Side-chain replacements in an antibody Fv modelled against DsbA

The target is the disulfide bond formation protein DsbA from Baekduia soli.

Target sequence: MCTGYGPRTPVDEPRTLTSAPLPGLRDDDHVRGTGELVVMYGDFSCPRCAVVALELAHGGDRVAFRHFALKARHPRAVALARAAEAAALQDAFWAFHDALFSDQGHIDDPHLWQRCATLGLDVARFDADRRSDAVARRVARDLQEGMRAGVTATPALLRPR

Starting Fv, numbered sequentially along each chain: VH: EVQLEESGGGLVTPGGSLRLSCAASGYAFGFFDMSWVRQTPEKRLEWVAFINPDGKDTSYPDTVKGRFTISRDDAKNTLYLQMSSLQSEDTAMYYCTRGGRRQGGYWGRGTTLTVSS VL: QAVVTQESALTTSPGETVTLTCRSSTGAITTSNFANWVQEKPDHLFTGLIGATSNRAAGVPVRFSGSLIGGKAALTITGAQTEDEAIYFCALRSYSYAVFGGGTKLTVL

In silico complex, binder last:
């Protein structure tokens, strides 16, 4: 569980915390895998999120990823979420998602551009899209919906009924 | 720059088999969904096969299911379409495509399959 | 199965605004159909223009825009140019498959 940044990064098992109905899958959710759906609220700069995301990928679970990015907890959280959404507009969400979680030590803008170029994405478009209002609204929407669903820390794993 | 180049088309008699290939460059091929789309002589476009990045999720329309198999070799940046039990209605120009729901697709120049007795 | 229907042909002039439409036999097209637009030029040159209703592909001129109008997907060319003469296909997309329309031949005179 990644509740603090900097001096403390607690490592706990993820848990489902909800006091309100989980919003159902949206047509614009990022989903991969097969089987029973798990919704993960995560932050690309959270070390525990990287562990959980890789475990879900290895197990072949059907996963929807949603952003829970708080700049106060992780300075790059919002920027990384926006970068992943910019990559999503070029149909590369999961590729960028996996690249970010596989190397959380290189999250500054030059490395984001390098990852974009390595994937063969249009870097100029990526750079424009990550600053767009549409990307900002999606990242903010996921945070707000996560808070309403009772998410207080990342990673959070929820299963819709 | 994304480039897709199809090959392997030709003339085949009904009941025959053929494998199409698509060489991909300009992007990290192993991270992307790929598809085959065909254009019939009547100029209709039809989706015929889909494969996800790890190759475990494939799908086909009923018209080709059981006769066509999509596969990929990420080490060679190559997409394949193995076609068997070919019929005259399979005559078409076959295109390799990279494109998800959110971005307009990248298309190759196509390779022609003719099924004729 | 869904049938996707487009105008068979449209004519416009350089500098004019033209809108191509795409409808589904199964009902109104929404953002959940992820409408795509593809341009075919002579000698089998296909270029993807728009994904997810309105998301312009990299390198596509800004005069091309996608939208939903009255339950139809729409491709609007604002300030058409002679090089825009082509066949335009609409496709409705799911995770894995696409259902294509019959294409609209756009003539620019």
């Amino acid at each position: 569980m990644c509740t603090g940044y900097g001096p403390r990064t607690p490592v706990d098992e993820p848990r489902t915390l909800t006091s309100a109905p989980l919003p159902g899958l949206r047509d614009d959710d990022h989903v991969r895998g097969t089987g029973e759906l798990v919704v993960m609220y995560g932050d690309f700069s959270c070390p525990r999120c990287a562990v959980v995301a890789l475990e879900l990928a290895h197990g072949g679970d059907r996963v929807a990823f949603r952003h829970f990015a708080l700049k106060a907890r992780h300075p790059r959280a919002v920027a990384l979420a926006r970068a992943a959404e910019a990559a999503a507009l070029q149909d590369a969400f999961w590729a960028f998602h996996d690249a970010l979680f596989s190397d959380q030590g290189h999250i500054d803008d030059p490395h984001l551009w390098q990852r974009c170029a390595t994937l063969g994405l249009d870097v100029a478009r990526f750079d424009a899209d990550r600053r767009s209002d549409a990307v900002a609204r999606r990242v903010a929407r996921d945070l707000q919906e996560g808070m309403r669903a009772g998410v207080t820390a990342t990673p959070a794993l929820l299963r819709p009924r | 720059e994304v480039q897709l180049e199809e090959s392997g088309g030709g003339l085949v008699t009904p009941g025959g088999s053929l494998r199409l290939s698509c060489a991909a460059s300009g992007y990290a091929f192993g991270f992307f969904d790929m598809s085959w789309v065909r254009q019939t002589p009547e100029k209709r476009l039809e989706w015929v096969a889909f494969i996800n990045p790890d190759g475990k999720d494939t799908s086909y329309p009923d018209t080709v299911k059981g006769r066509f198999t999509i596969s990929r070799d990420d080490a060679k940046n190559t997409l394949y379409l193995q076609m068997s039990s070919l019929q005259s209605e399979d005559t078409a120009m076959y295109y390799c495509t990279r494109g998800g729901r959110r971005q307009g697709g990248y298309w190759g120049r196509g390779t022609t399959l003719t099924v004729s007795s | 199965q869904a049938v996707v229907t487009q105008e068979s042909a449209l004519t416009t002039s350089p500098g004019e605004t033209v809108t191509l439409t795409c409808r589904s036999s199964t009902g109104a097209i929404t953002t959940s159909n992820f409408a795509n637009w593809v341009q075919e030029k002579p000698d089998h040159l296909f270029t993807g223009l728009i994904g997810a209703t309105s998301n312009r592909a990299a390198g596509v001129p800004v005069r091309f825009s996608g939208s939903l109008i009255g339950g139809k997907a729409a491709l609007t060319i604002t300030g058409a140019q002679t090089e825009d003469e082509a066949i335009y296909f609409c496709a409705l997309r799911s995770y894995s498959y696409a259902v294509f329309g019959g294409g609209t031949k756009l003539t620019v005179l």

All structures and binding changes described here are computational predictions, not experimental observations.

Round 1 makes the replacement VL Y95→R in CDR-L3, where the tyrosine has no lasting contact with the target. Relative to the starting design, predicted binding improves. The arginine just reaches target loop residues V31 and R32. A flexible polar side chain may suit this edge better than a ring, although such light contact explains little. The variant becomes the baseline.

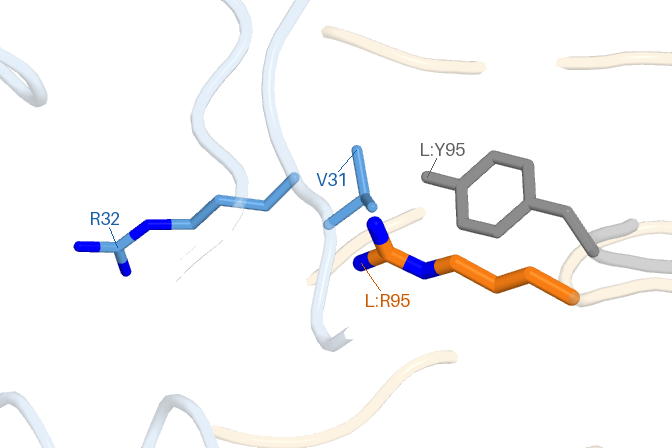
VL Y95→R near target V31 and R32, with the old side chain gray, the new one orange and target residues blue. The close-ups each come from a single predicted structure, whose polar contacts are dashed; the description keeps to bonds found in a majority of the models.

Round 2 combines VH R98→Y, VH R102→N and VL N55→F. In CDR-H3, R98 grazes target Q90, while R102 hydrogen-bonds to target D28 and D91, rests on L89 and lies near the like-charged R138. N55, in CDR-L2, hydrogen-bonds to target R125 and the L89 backbone. The variant is predicted to be a much poorer binder. VH N102 bonds to target A88 and D91, but VH Y98 makes no stable contact, VL F55 only leans on L89, and VL A58 leaves target D122. Losing the amide bonds of VL N55 is a plausible, unisolated cause.

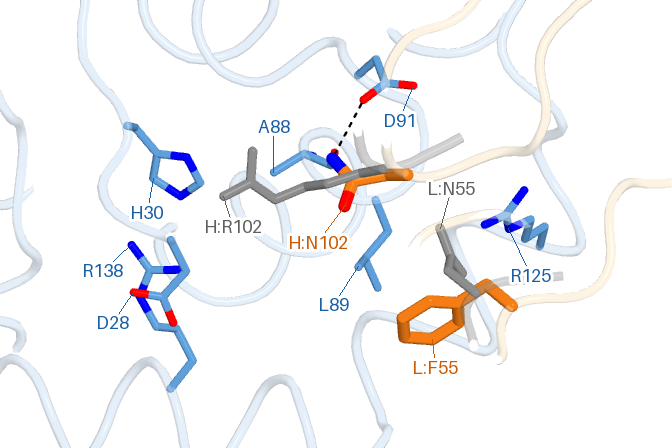
VH R102→N and VL N55→F with target D28, A88, L89, D91 and R125.

Round 3 pairs VH R102→T with VL A57→Y. The arginine spans target D28, L89 and D91, and the CDR-L2 alanine brushes target R125. The pair is modelled as strongly affinity-lowering. No reliable complex emerges, so neither the shorter side chain nor the added ring can be singled out.

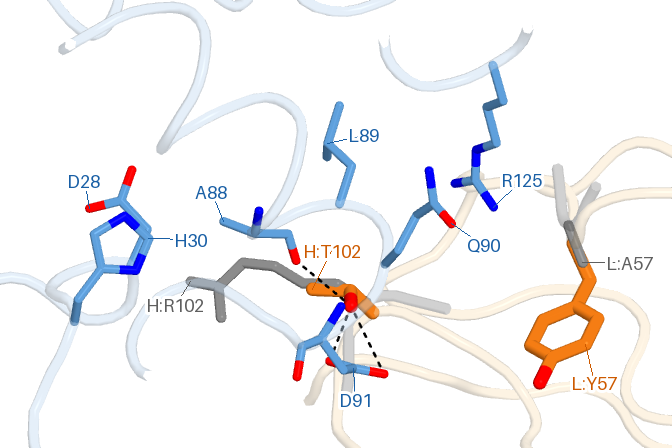
VH R102→T and VL A57→Y with target D28, L89, D91 and R125.

Round 4 introduces VH G26→E, VH R101→H and VL R56→H. G26, in CDR-H1, skims target G120, R101 hydrogen-bonds to the target D27 backbone, and the R56 backbone bonds to target R125. The set leaves the Fv a far weaker predicted binder. VH E26 finds no partner, VH H101 only grazes target D91, and VL H56 keeps the backbone bond. VH Q103 gains a bond to R125, but VH A28 loses its backbone bond with target L119 and VL A58 loses D122. These scattered losses may add up.

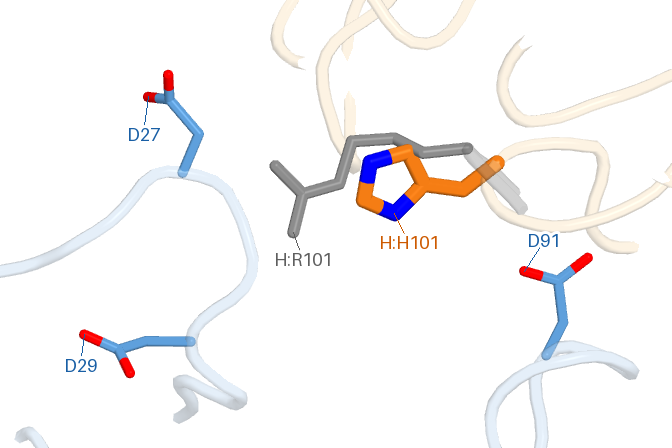
VH R101→H with target D27, D29 and D91.

Round 5 tests VL A58→W, at a CDR-L2 alanine that sits against target D122. Predicted binding deteriorates sharply. The tryptophan keeps that contact and even adds a hydrogen bond to D122, so the contacts do not explain the loss. The indole may be too bulky for the site.

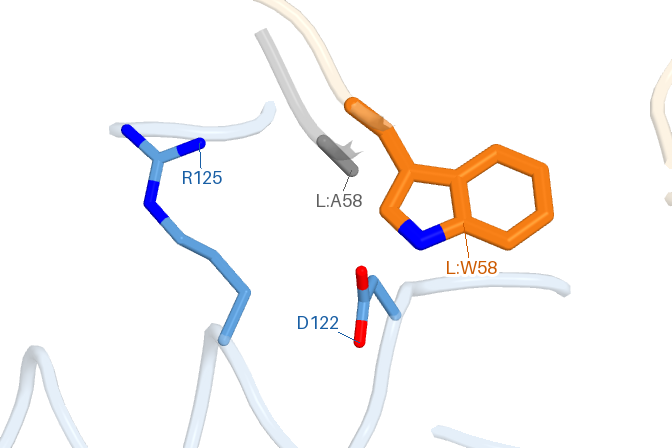
VL A58→W with target D122 and R125.

Round 6 combines VL N55→Y and VL A58→Y, replacing the amide bonded to target L89 and R125 and the methyl against D122. Against the baseline, the Fv is expected to be a much poorer binder. Its placement on the target is uncertain. Two rings may overcrowd CDR-L2, but their effects cannot be separated.

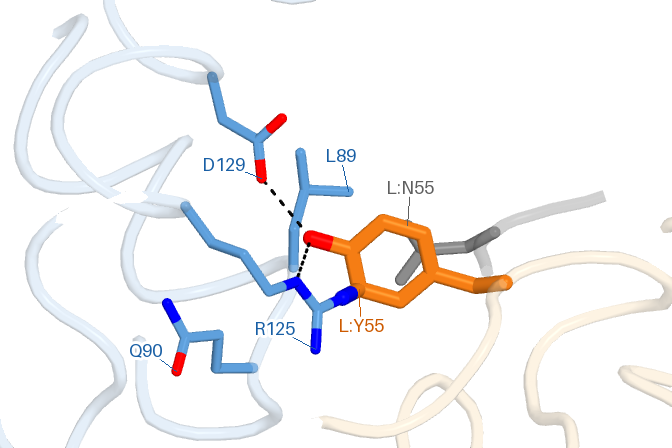
VL N55→Y with target L89, Q90 and R125.

Round 7 pairs VH R101→N with VL N55→E. The arginine bonds to the target D27 backbone, and the asparagine to target L89 and R125. This variant is predicted to be strongly affinity-lowering, and no dependable binding geometry is found. Glutamate could in principle pair with R125, but it cannot donate a hydrogen bond to a backbone carbonyl. Removing a positive charge near the target's aspartates may also contribute.

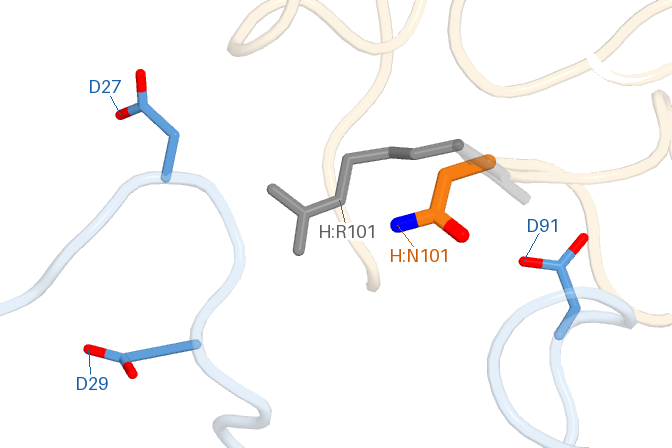
VH R101→N with target D27, D29 and D91.

Round 8 makes VL A57→I, where the alanine lightly touches target R125. The replacement leaves the Fv a far weaker binder in the model. Isoleucine touches R125 just as lightly, so the contacts offer no explanation. Together with the tyrosine of round 3, it suggests that this position tolerates little bulk.

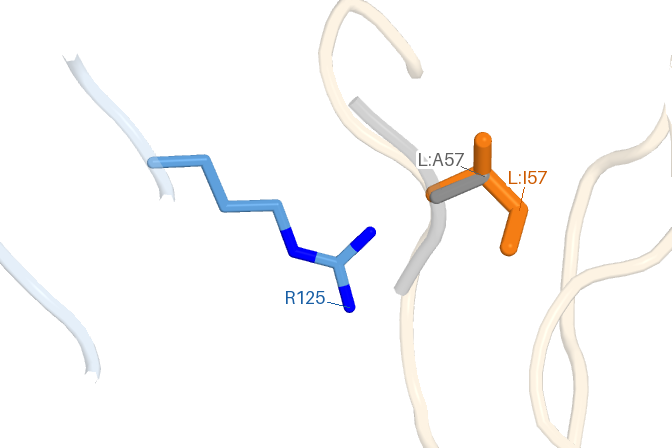
VL A57→I beside target R125.

Round 9 introduces VH G99→Q, VL S32→T and VL A58→F. The CDR-H3 glycine grazes target D91, the CDR-L1 serine lies against target D27 and hydrogen-bonds to it, and the alanine meets target D122. Computed binding falls steeply, and the complex cannot be modelled with confidence. All three side chains grow, so any could be responsible, although the ring at VL 58 recalls round 5.

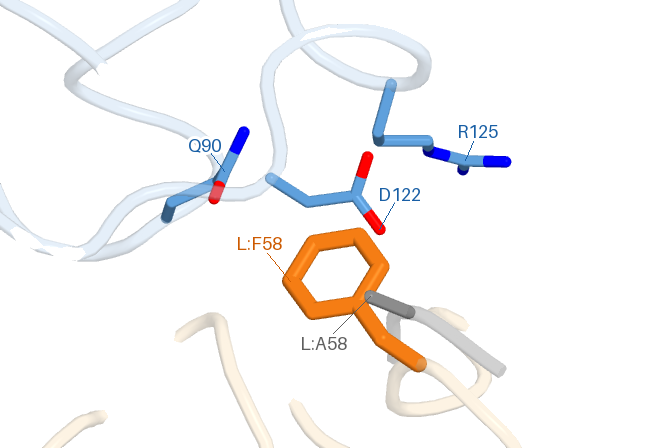
VL A58→F with target Q90, D122 and R125.

Round 10 tests VL R56→Q, at a residue that bonds to target R125 through its backbone. The Fv is predicted to be a poorer binder than the baseline. Glutamine preserves that bond, leaving the loss unexplained by direct contacts. The arginine's charge may help at longer range, which would also fit the histidine of round 4.

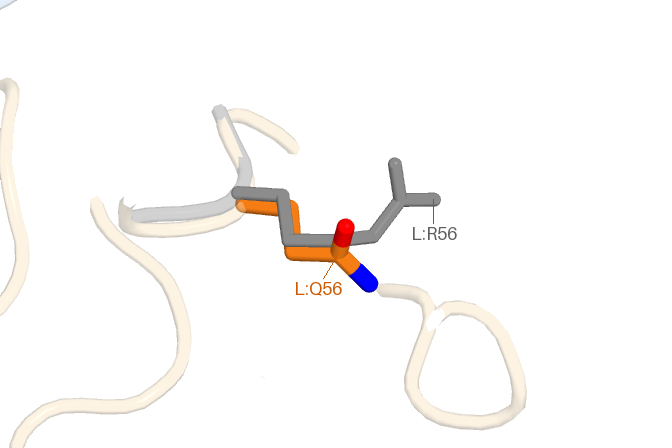
VL R56→Q, with no target residue near enough to draw.

Round 11 makes VL F34→I in CDR-L1, where the ring lies against target D27 and D28. The replacement is modelled as strongly affinity-lowering. Isoleucine still meets both aspartates, and VH F32 and VH R102 gain packing. However, VL S32 loses its hold on D27 and VH A28 loses its bond with target L119. The flat ring may help seat the whole Fv.

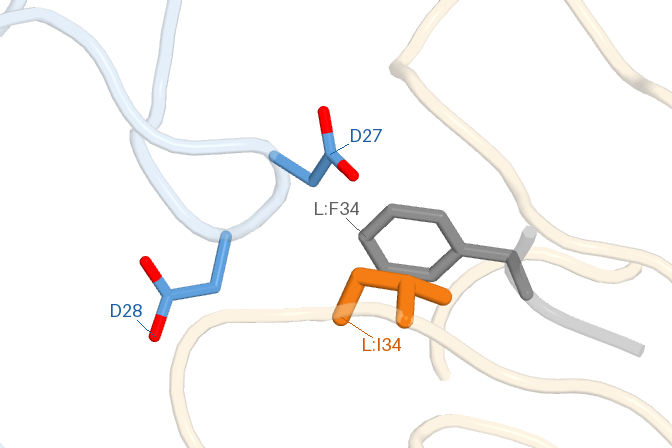
VL F34→I with target D27 and D28.

Round 12 pairs VH R102→Y with VL S32→G. The arginine contacts target D28, L89 and D91 and sits near R138, while the serine bonds to target D27. The pair leaves the Fv a stronger predicted binder. The tyrosine lies across target A88, L89 and D91 and keeps the backbone bond to D91, and VH F32 now reaches target L119. VL G32 only skims D27, and VH R101 also loses its bond there. Better packing and relief of repulsion from R138 may outweigh the lost bonds, though neither replacement is isolated. Both enter the baseline.

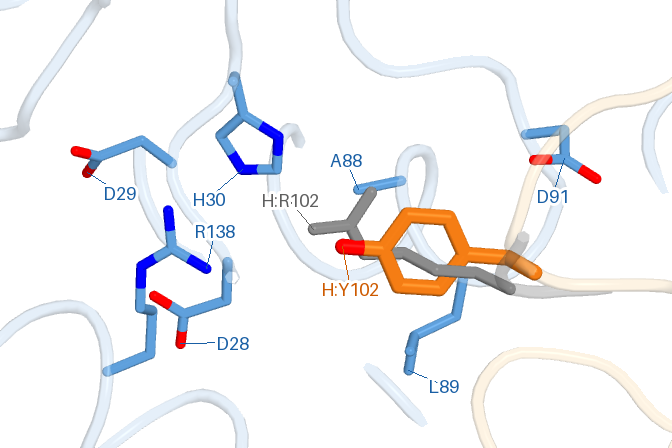
VH R102→Y with target D28, A88, L89, D91 and R138.

Round 13 combines VH Q103→R with the reversion VL G32→S. The CDR-H3 glutamine rests on target Q90 and bonds to D91 through its backbone, and the glycine grazes target D27. Predicted binding deteriorates greatly. VH R103 keeps the glutamine's contacts and both bonds to D27 return, but the bond between VH A28 and target L119 disappears. A positive charge near target R125 may be unfavorable, although the serine could share responsibility.

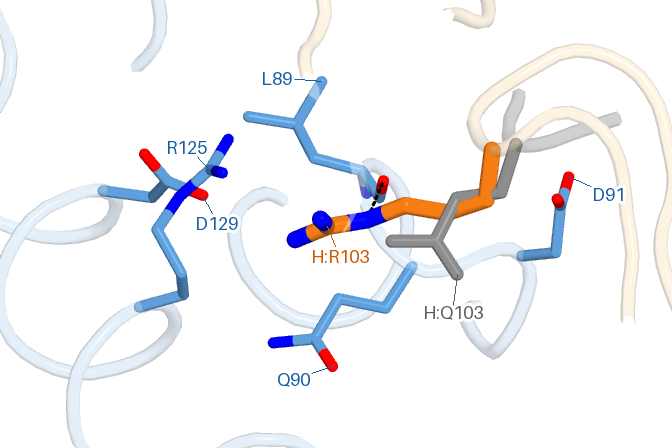
VH Q103→R with target Q90, D91 and R125.

Round 14 tests VH G26→V, where the glycine brushes target G120. The variant is expected to be a poorer binder. Valine makes no lasting contact, and VH A28 again loses its bond with target L119, as it does alongside the glutamate in round 4. Glycine may allow the CDR-H1 backbone shape that this bond needs.

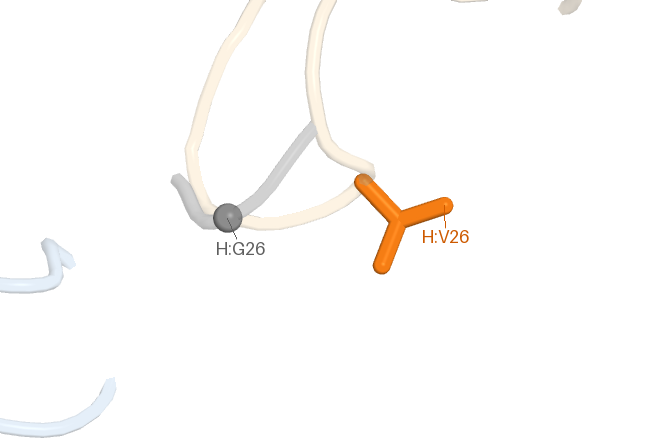
VH G26→V, with the old binder laid onto the new pose and no target residue near enough to draw.

Round 15 introduces VH F31→K, VH K56→R and VH D57→N. The CDR-H1 phenylalanine covers target A95 and L119. In CDR-H2, the lysine grazes target H58 and the aspartate grazes G33 and T34. The set is predicted to be affinity-enhancing. VH K31 keeps only the L119 contact and VH N57 remains peripheral, while VH R56 hydrogen-bonds to the backbone of target A57 and H58. Those bonds at a helix end, or the added positive charge, may account for the gain, but no single replacement can be credited. All three are carried forward.

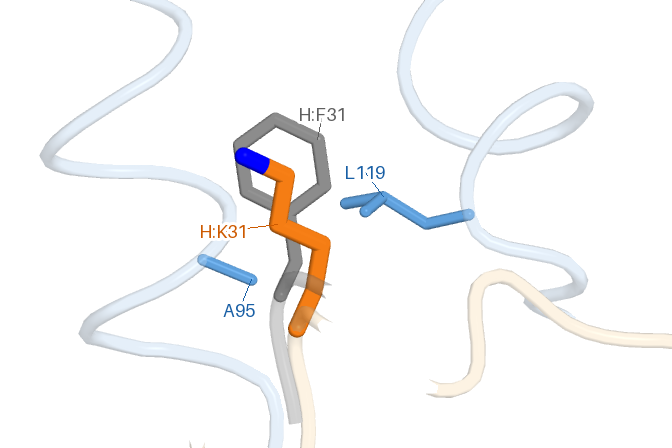
VH F31→K with target A95 and L119.

Round 16 makes VL R95→Q, at an arginine that in this baseline bonds to the target V31 backbone. The Fv remains about an equally good binder in the model. Glutamine only brushes target V31 and R32, so neither the bond nor the charge appears essential. The gain in round 1 may owe more to removing tyrosine. The baseline keeps arginine.

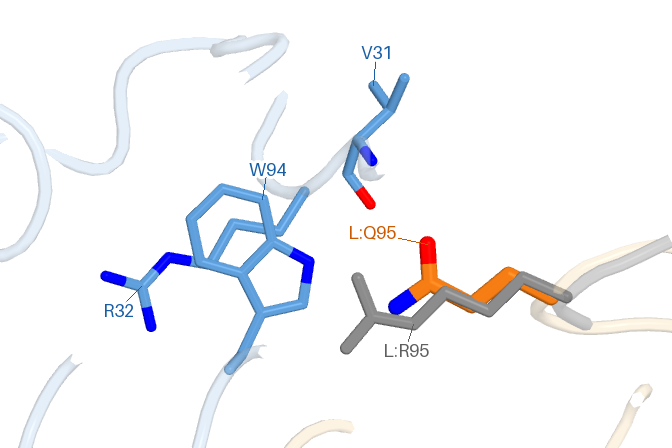
VL R95→Q with target V31, R32 and W94.

Round 17 combines VH R56→K, VH R101→G and VH Y102→D. R56 bonds to target A57 and H58, R101 lightly touches target D27, D29 and D91, and Y102 covers target A88, L89 and D91. Computed binding declines sharply, and the Fv docks differently. VH K56 loses steady contact and VH G101 only grazes D91. VH D102 shifts onto target A92 and W94, bonding to the backbone of D91 and of F93 through A95. These bonds apparently fail to offset the lost CDR-H2 anchor, the lost ring and a more negative loop facing aspartates.

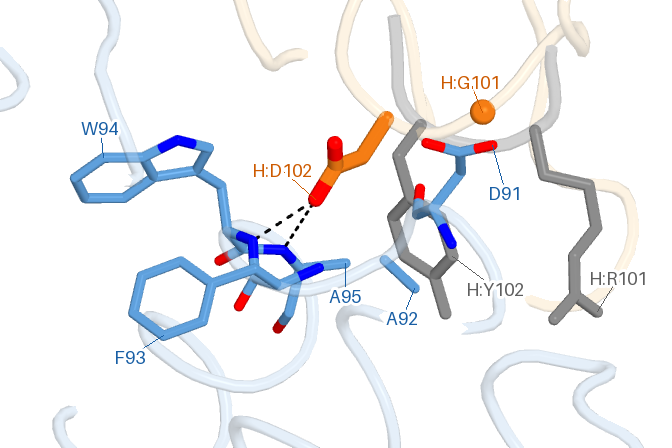
VH Y102→D and VH R101→G with target D91 through A95, the old binder laid onto the new pose.

The best design is that of round 15, carrying VH F31→K, K56→R, D57→N and R102→Y with VL S32→G and Y95→R. It is predicted to bind far better than the start, with a confidently modelled interface.

Final Fv: VH: EVQLEESGGGLVTPGGSLRLSCAASGYAFGKFDMSWVRQTPEKRLEWVAFINPDGRNTSYPDTVKGRFTISRDDAKNTLYLQMSSLQSEDTAMYYCTRGGRYQGGYWGRGTTLTVSS VL: QAVVTQESALTTSPGETVTLTCRSSTGAITTGNFANWVQEKPDHLFTGLIGATSNRAAGVPVRFSGSLIGGKAALTITGAQTEDEAIYFCALRSRSYAVFGGGTKLTVL

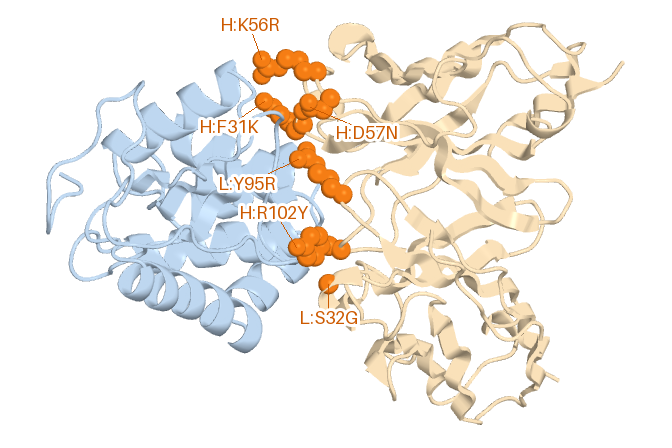
The final complex, with the target pale blue, the binder pale orange and side chains that differ from the start as orange spheres.

The predictions favor a binder centered on target A88 through A92, with backbone bonds from VH G100, Y102 and Q103 to D91. They favor an aromatic ring at VH 102 and a neutral amide at VH 103, though both were tested only in combinations. CDR-H1 holds target L119 through VH A28 and F32, apparently aided by glycine at VH 26, and every variant seen to lose the A28 bond is predicted to bind worse. Facing target L89, D122 and R125, the preferred CDR-L2 has asparagine at VL 55, arginine at VL 56 and small residues at VL 57 and 58. Target D27 and D28 suit the ring of VL F34. At the edges, arginine at VH 56 reaches the target backbone, and VL 95 accepts arginine or glutamine. The predictions argue against adding bulk to CDR-L2, replacing VH G26 or VL F34, and valuing an extra hydrogen bond above the fit of the whole interface.